Scientist: The target is a Panacea domain-containing protein from Streptobacillus, possibly just one domain: MKAFEISKWILEKNPSLCFGTYDGNVKLNKLLYFSNLMYYTLYDENLIDDKFTKWDNGPVIKSIYVDYRYHDCKEIKSSKSIEFDDKVKKVIDIINFVYSDKTANALSDETHNHSIWIEQHKNGYIDFSRIDEKEKKLMRKIYSCYKNIDFDNLKLKVVNEVKYYYFKNELEITDEIIKQLENNVTNEEYIFLEVYNGELIFS

The starting binder is a nanobody, numbered sequentially along its chain: EVQLVESGGGLVQTGDSLRLSCAASGSGYGELPAAWFRQAPGKQRELVARVIRSGIMMYADFAKVRFTISRDTAKQTVYLQMSSLRPEDTAVYYCAVYRGIGIYWGQGTQVTVSS

In silico complex, binder last:
Amino acid sequence: MKAFEISKWILEKNPSLCFGTYDGNVKLNKLLYFSNLMYYTLYDENLIDDKFTKWDNGPVIKSIYVDYRYHDCKEIKSSKSIEFDDKVKKVIDIINFVYSDKTANALSDETHNHSIWIEQHKNGYIDFSRIDEKEKKLMRKIYSCYKNIDFDNLKLKVVNEVKYYYFKNELEITDEIIKQLENNVTNEEYIFLEVYNGELIFS
Amino acid sequence: EVQLVESGGGLVQTGDSLRLSCAASGSGYGELPAAWFRQAPGKQRELVARVIRSGIMMYADFAKVRFTISRDTAKQTVYLQMSSLRPEDTAVYYCAVYRGIGIYWGQGTQVTVSS
């Protein structure tokens, strides 16, 4: 698949990345990298046709970096919206769920521990056929944890800077629920809202 | 009122495995969200792993490779399988169950990992 098509999906799922910041560019490229890493681990082939280059802040697709930094994502935004097959959709949904809220620095730091980045020369191409077993085990564990999530129904509501996740087919956000969220006092960054026996549960 | 009873803690050596168990008393707790937290001496309590009612499992970064949360809803029991234990894992491990806006805590079980 083309990096621009997946990048369009990533930006649609993460509107905050559209602001043209240095950190936004790092995060976009790392989400692409982790998507390819998981897909290659599972299926022994690249998800993304475009090559990743070793840079100081981790693997980068040059054309994506250039479009983001210098062209206001013009080519990305004009790319065709793709209906992904099930394998691809599962991988990109999982990677977005797990990694999209991490900071640019945290994403970059994780890639610095990857054998395929460490072993490569500056500006050289990342060789995904050489992924170390440690990274493969982590990608397989993440996949197994989240492969059964109904991502199409997973929704996010932000109230007082707390992120509330819920499934829209299991919970309708009413004005009464919004009031409860507004009154909730927590140190947690995010909470799952679920219903069990008619009771709303904050976890 | 629920009572949560942790078990399986103890003294082990670096590299060992342990399985913690937490059994809930009463009825209706087997499918509720549950978690393991830990508190090392002089540190704040921190999340280790959580399983929500729908079955999604969430891990702290230090735990995601080495630890596995699971549950048996029929026995109302949640487990934490810990492998490749390190001295840094030394803490009191607490079971928690979520109901409404409330969190119910167990008494804790000590895990000590010697070098």

How does it sit?

Colleague: Its CDR2 lies across the target's F192, E194 and Y146, while CDR1 and CDR3 meet the tail from Y196 to S203. Framework residues reach the helix carrying target K141. All structures and effects here come from computation, with nothing measured experimentally.

Scientist: What does R53→W + G100→N do?

Colleague: The modelled interaction gets far weaker, with no reliable placement. Originally, binder R53 rests against target Y196, and G100 hydrogen-bonds to the target's E199 and F202 backbone. A side chain at 100 may crowd that close approach, though the tryptophan could also be responsible.

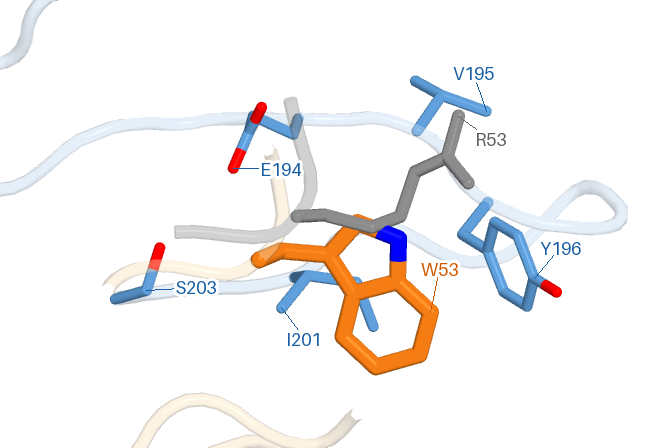
R53→W near target E194 and Y196, with the old side chain gray, the new one orange and target residues blue. Each close-up shows one of several predicted models, with close polar atoms joined by dashes; a bond that most other predictions lack is treated as absent in the text.

Scientist: And I56→E + I101→R?

Colleague: This mutant is predicted to bind far more weakly, and its position is uncertain. Binder I56 had nestled among target Y146, I149 and F167, and I101 against F202. Putting charges on these greasy surfaces is probably costly.

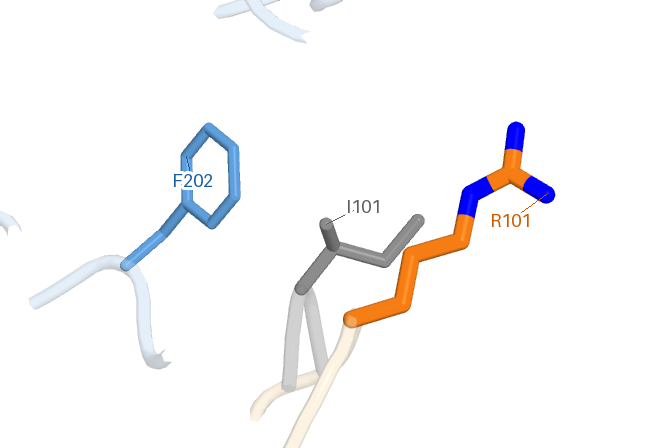
I101→R beside target F202, with the mutant laid onto the earlier design's pose.

Scientist: How about E31→A + I52→F?

Colleague: The modelled interaction weakens greatly, leaving no trustworthy arrangement. Binder E31 only grazed target Y196, whereas I52 sat against F192 and E194, so I suspect the bulkier ring fits poorly.

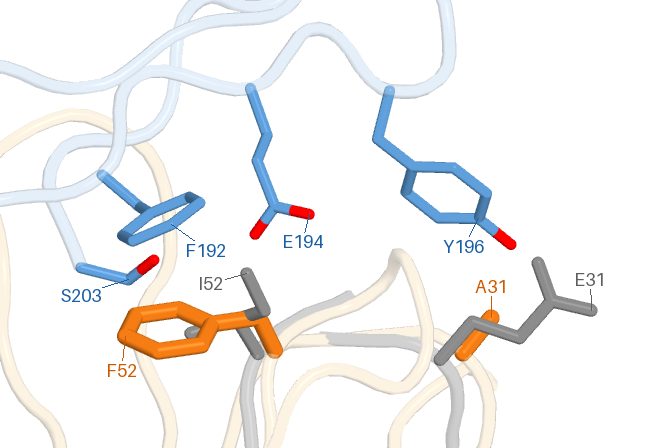
I52→F + E31→A near target F192, E194 and Y196.

Scientist: What happens with I56→V + G100→L?

Colleague: Predicted binding is much weaker, with no dependable docking. Valine shortens the binder's reach toward target Y146, I149 and F167, while leucine adds bulk where glycine lay close to the tail. Either could matter.

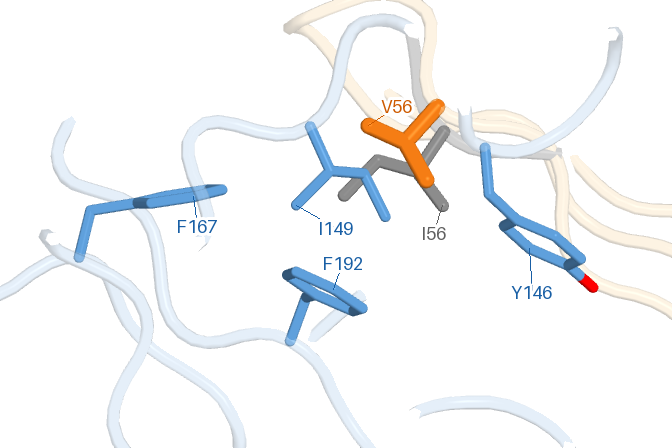
I56→V among target Y146, I149, F167 and F192.

Scientist: And L32→A + R53→G?

Colleague: The modelled interaction gets weaker. Binder A32 still touches target Y196 and adds a backbone hydrogen bond, and framework T68 gains a bond to target K141. G53 keeps its backbone bond to target E194 but no longer covers Y196, and that loss may outweigh the gains.

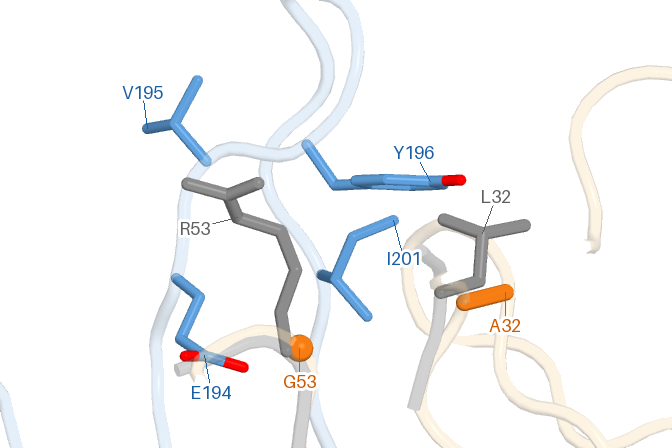
R53→G + L32→A near target E194 and Y196.

Scientist: What about I52→L + M58→N?

Colleague: It is predicted to bind more weakly. Binder L52 keeps target F192 but loses E194. M58 touched the target's F97, Y146, Y190 and F192, whereas the shorter asparagine reaches only Y190, probably leaving the aromatic patch less well covered.

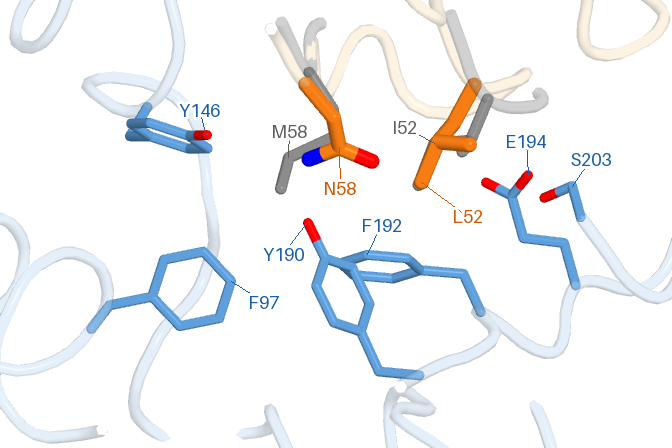
M58→N + I52→L beside target F97, Y146, Y190 and F192.

Scientist: What does L32→R + S54→R give?

Colleague: The modelled interaction gets stronger, making this the best design so far. Binder R32 keeps leucine's contact with target Y196 and adds a salt bridge to E199. R54 trades serine's hydrogen bonds to target E194 for contact with F167 and a salt bridge to E170, while binder M58 loses target Y146. Arginine seems suited to aromatic rings bordered by acids, since its long side chain can lie against one and pair with the other.

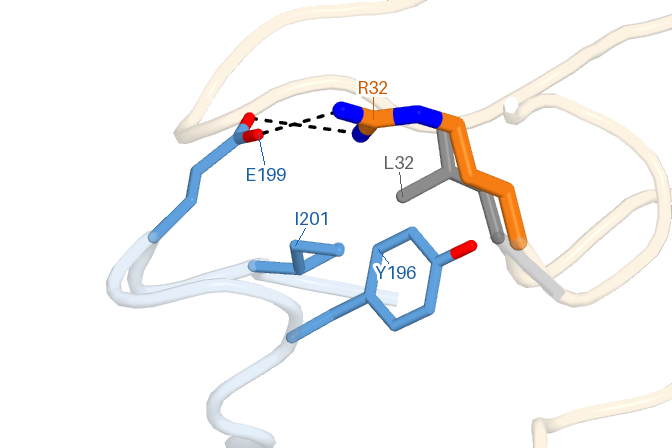
L32→R beside target Y196, E199 and I201.

Scientist: Building on that, what about E31→S + I52→F?

Colleague: Predicted binding is weaker. Binder S31 still touches target Y196, and F52 adds S203 to its F192 contact. Binder M57 gains a backbone bond to target C145, but M58 loses F192, perhaps displaced by the new ring. Both F52 mutants also change position 31, so the cause stays uncertain.

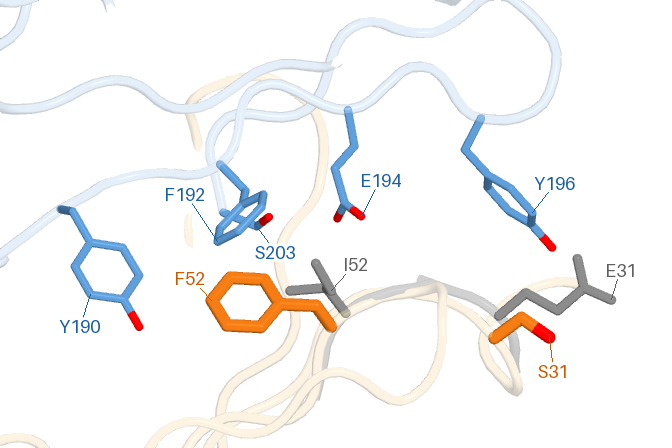
I52→F + E31→S near target F192, Y196 and S203.

Scientist: And R54→L + G100→R?

Colleague: The modelled interaction weakens. Binder L54 loses the contact with target F167 and the bridge to E170. R100 merely brushes the tail, glycine's hydrogen bonds disappear, and neighboring I101 leaves target F202. This fits the idea that a side chain at 100 pushes the loop away.

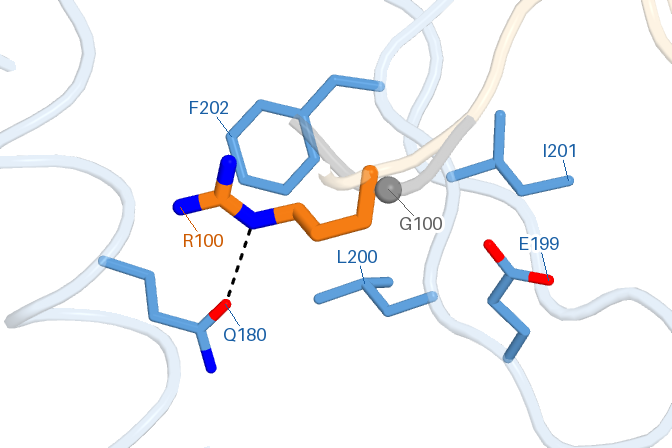
G100→R near target E199, L200, I201 and F202.

Scientist: How does I52→R + M58→R fare?

Colleague: It is predicted to bind more tightly and becomes the best design so far. Binder R52 stays against target F192 and adds hydrogen bonds to S203, including its backbone. R58 moves from target F192 to Y190 and forms a salt bridge with E189. Binder R32, R54 and M57 also gain contacts, though I56 and M57 lose target Y146, and D61 loses its bridge to target K102. Combining packing with polar bonds plausibly repays those losses.

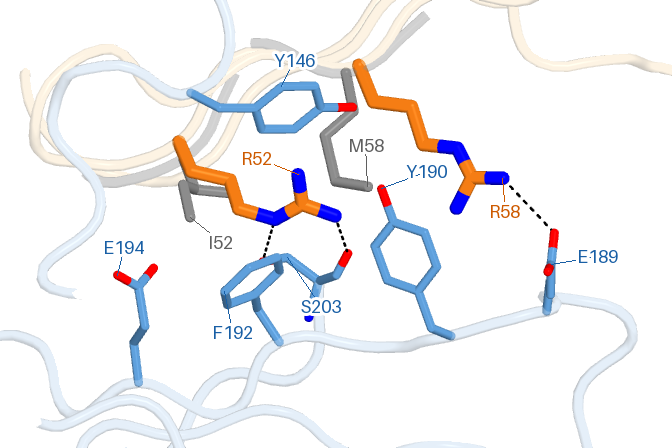
I52→R + M58→R near target E189, Y190, F192 and S203.

Scientist: From there, what about R50→K + Y98→V?

Colleague: The modelled interaction gets weaker. Binder K50 retains arginine's hydrogen bond to the target's S203 backbone but loses the bridge to E188. V98 touches target I201 instead of S203, and binder R32 loses I201. Despite small gains at binder E31 and R52, the fit around the tail may suffer.

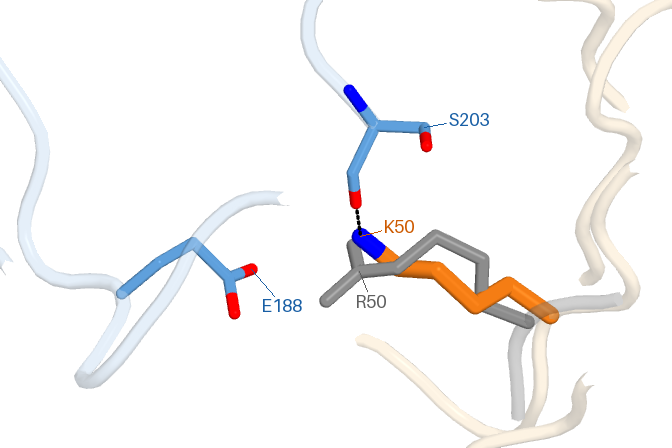
R50→K near target E188 and S203.

Scientist: And Y29→F + R50→L?

Colleague: This one is predicted to bind more tightly, so it is now the best design so far. The contacts don't readily explain why. Neither residue at binder position 29 steadily touches the target, and L50 gives up the bonds to target E188 and S203. Binder R58 also loses target E189, while E31 gains a backbone bond to target Y196. Perhaps leucine eases crowding of positive charges near R52 and R58.

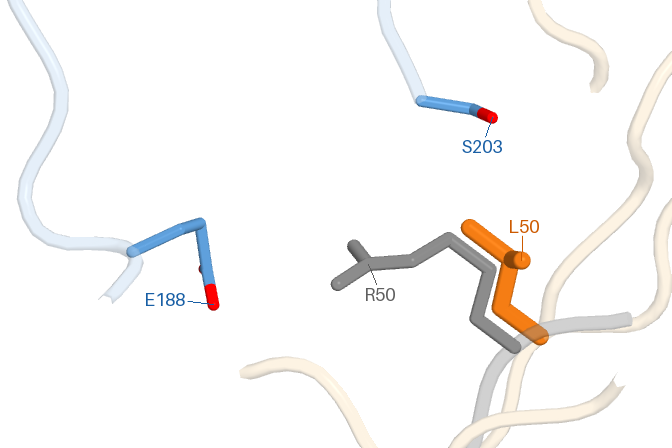
R50→L near target E188 and S203.

Scientist: What does R32→L + R52→Q do to that design?

Colleague: The modelled interaction weakens. Binder L32 keeps target Y196 but loses I201 and the E199 bridge. Q52 retains target F192 and one hydrogen bond to S203, but misses its backbone. Both replacements are shorter and neutral, suggesting that reach or charge matters.

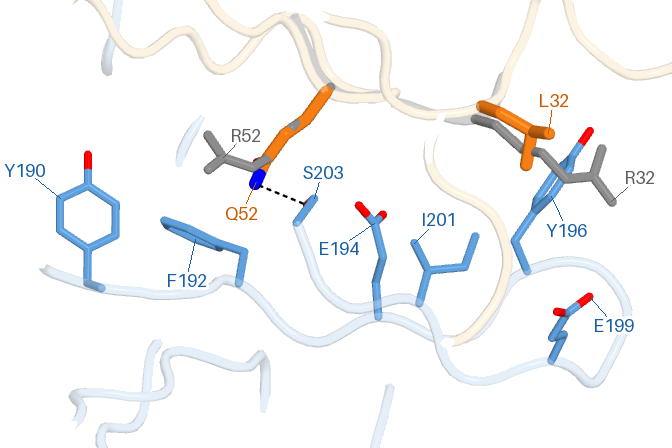
R52→Q + R32→L near target F192, Y196, E199 and S203.

Scientist: And R32→L + R54→S?

Colleague: Restoring these starting residues weakens predicted binding. Binder L32 again loses target E199 and I201. R54 by now bridges target E170 and E194 and bonds to N148 through its backbone, whereas serine only hydrogen-bonds to E194. This supports the arginine pair without separating their contributions.

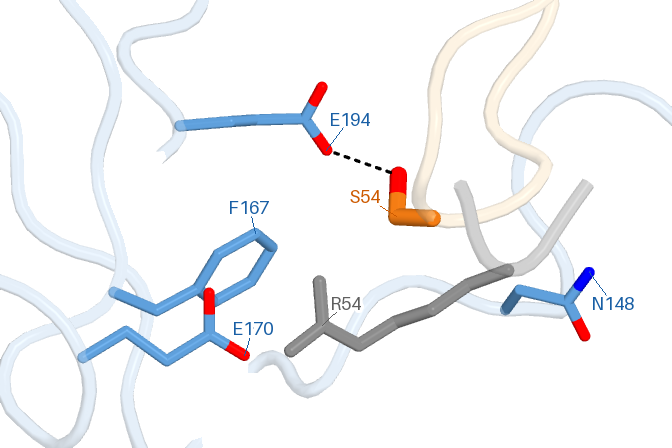
R54→S among target N148, F167, E170 and E194.

Scientist: What about R54→N + I101→M?

Colleague: The modelled interaction is about the same, so neither mutation is kept. Binder N54 holds the backbone bond to target N148 but loses both salt bridges. M101 keeps target F202 and adds N184, and binder P33 gains target E194. Either the new packing compensates, or those bridges matter less than they appear to.

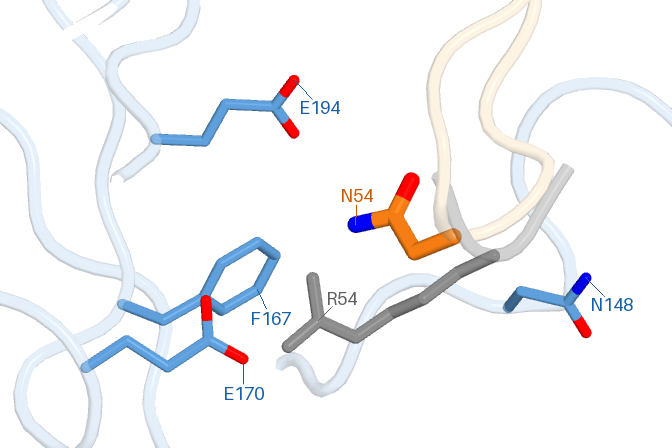
R54→N among target N148, F167, E170 and E194.

Scientist: Which design is best overall?

Colleague: The one carrying Y29→F + L32→R + R50→L + I52→R + S54→R + M58→R. It has a confidently modelled interface and is predicted to bind far more tightly than the start.

Its sequence is: EVQLVESGGGLVQTGDSLRLSCAASGSGFGERPAAWFRQAPGKQRELVALVRRRGIMRYADFAKVRFTISRDTAKQTVYLQMSSLRPEDTAVYYCAVYRGIGIYWGQGTQVTVSS

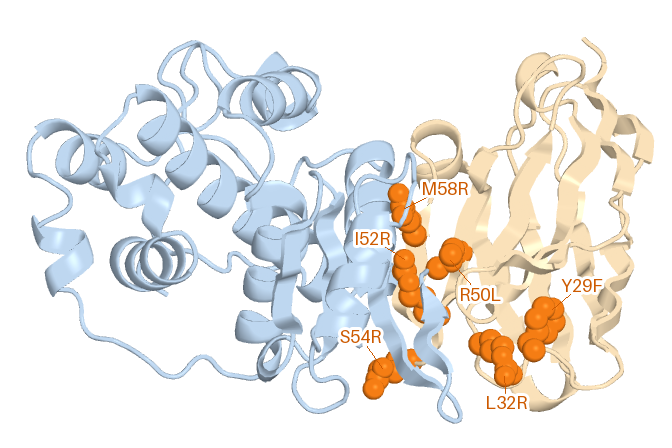
The final complex, with the target pale blue, the binder pale orange and side chains that differ from the start as orange spheres.

Scientist: So what does this target want from a binder?

Colleague: The predictions favor long, positively charged side chains that combine packing with polar bonds. In the final design, binder R32 spans target Y196, I201 and E199, R52 joins F192 to S203, and R58 lies on Y190 while pairing with E188. Binder R53 and R54 meet target E170, with R54 also reaching E194, though asparagine at 54 is tolerated alongside M101. Positive charge isn't needed everywhere, since leucine serves at 50.

They also favor glycine at binder position 100 for backbone pairing with the target's tail, and hydrophobic residues at 56 and 101 against target I149 and F202. Binder M57, Y59 and nearby framework residues hold the helix around target K141 and C145. Because the mutations come in pairs, the cautions are inferences: avoid side chains at 100, charges at 56 and 101, phenylalanine at 52, and shortening the residues at 32 and 58.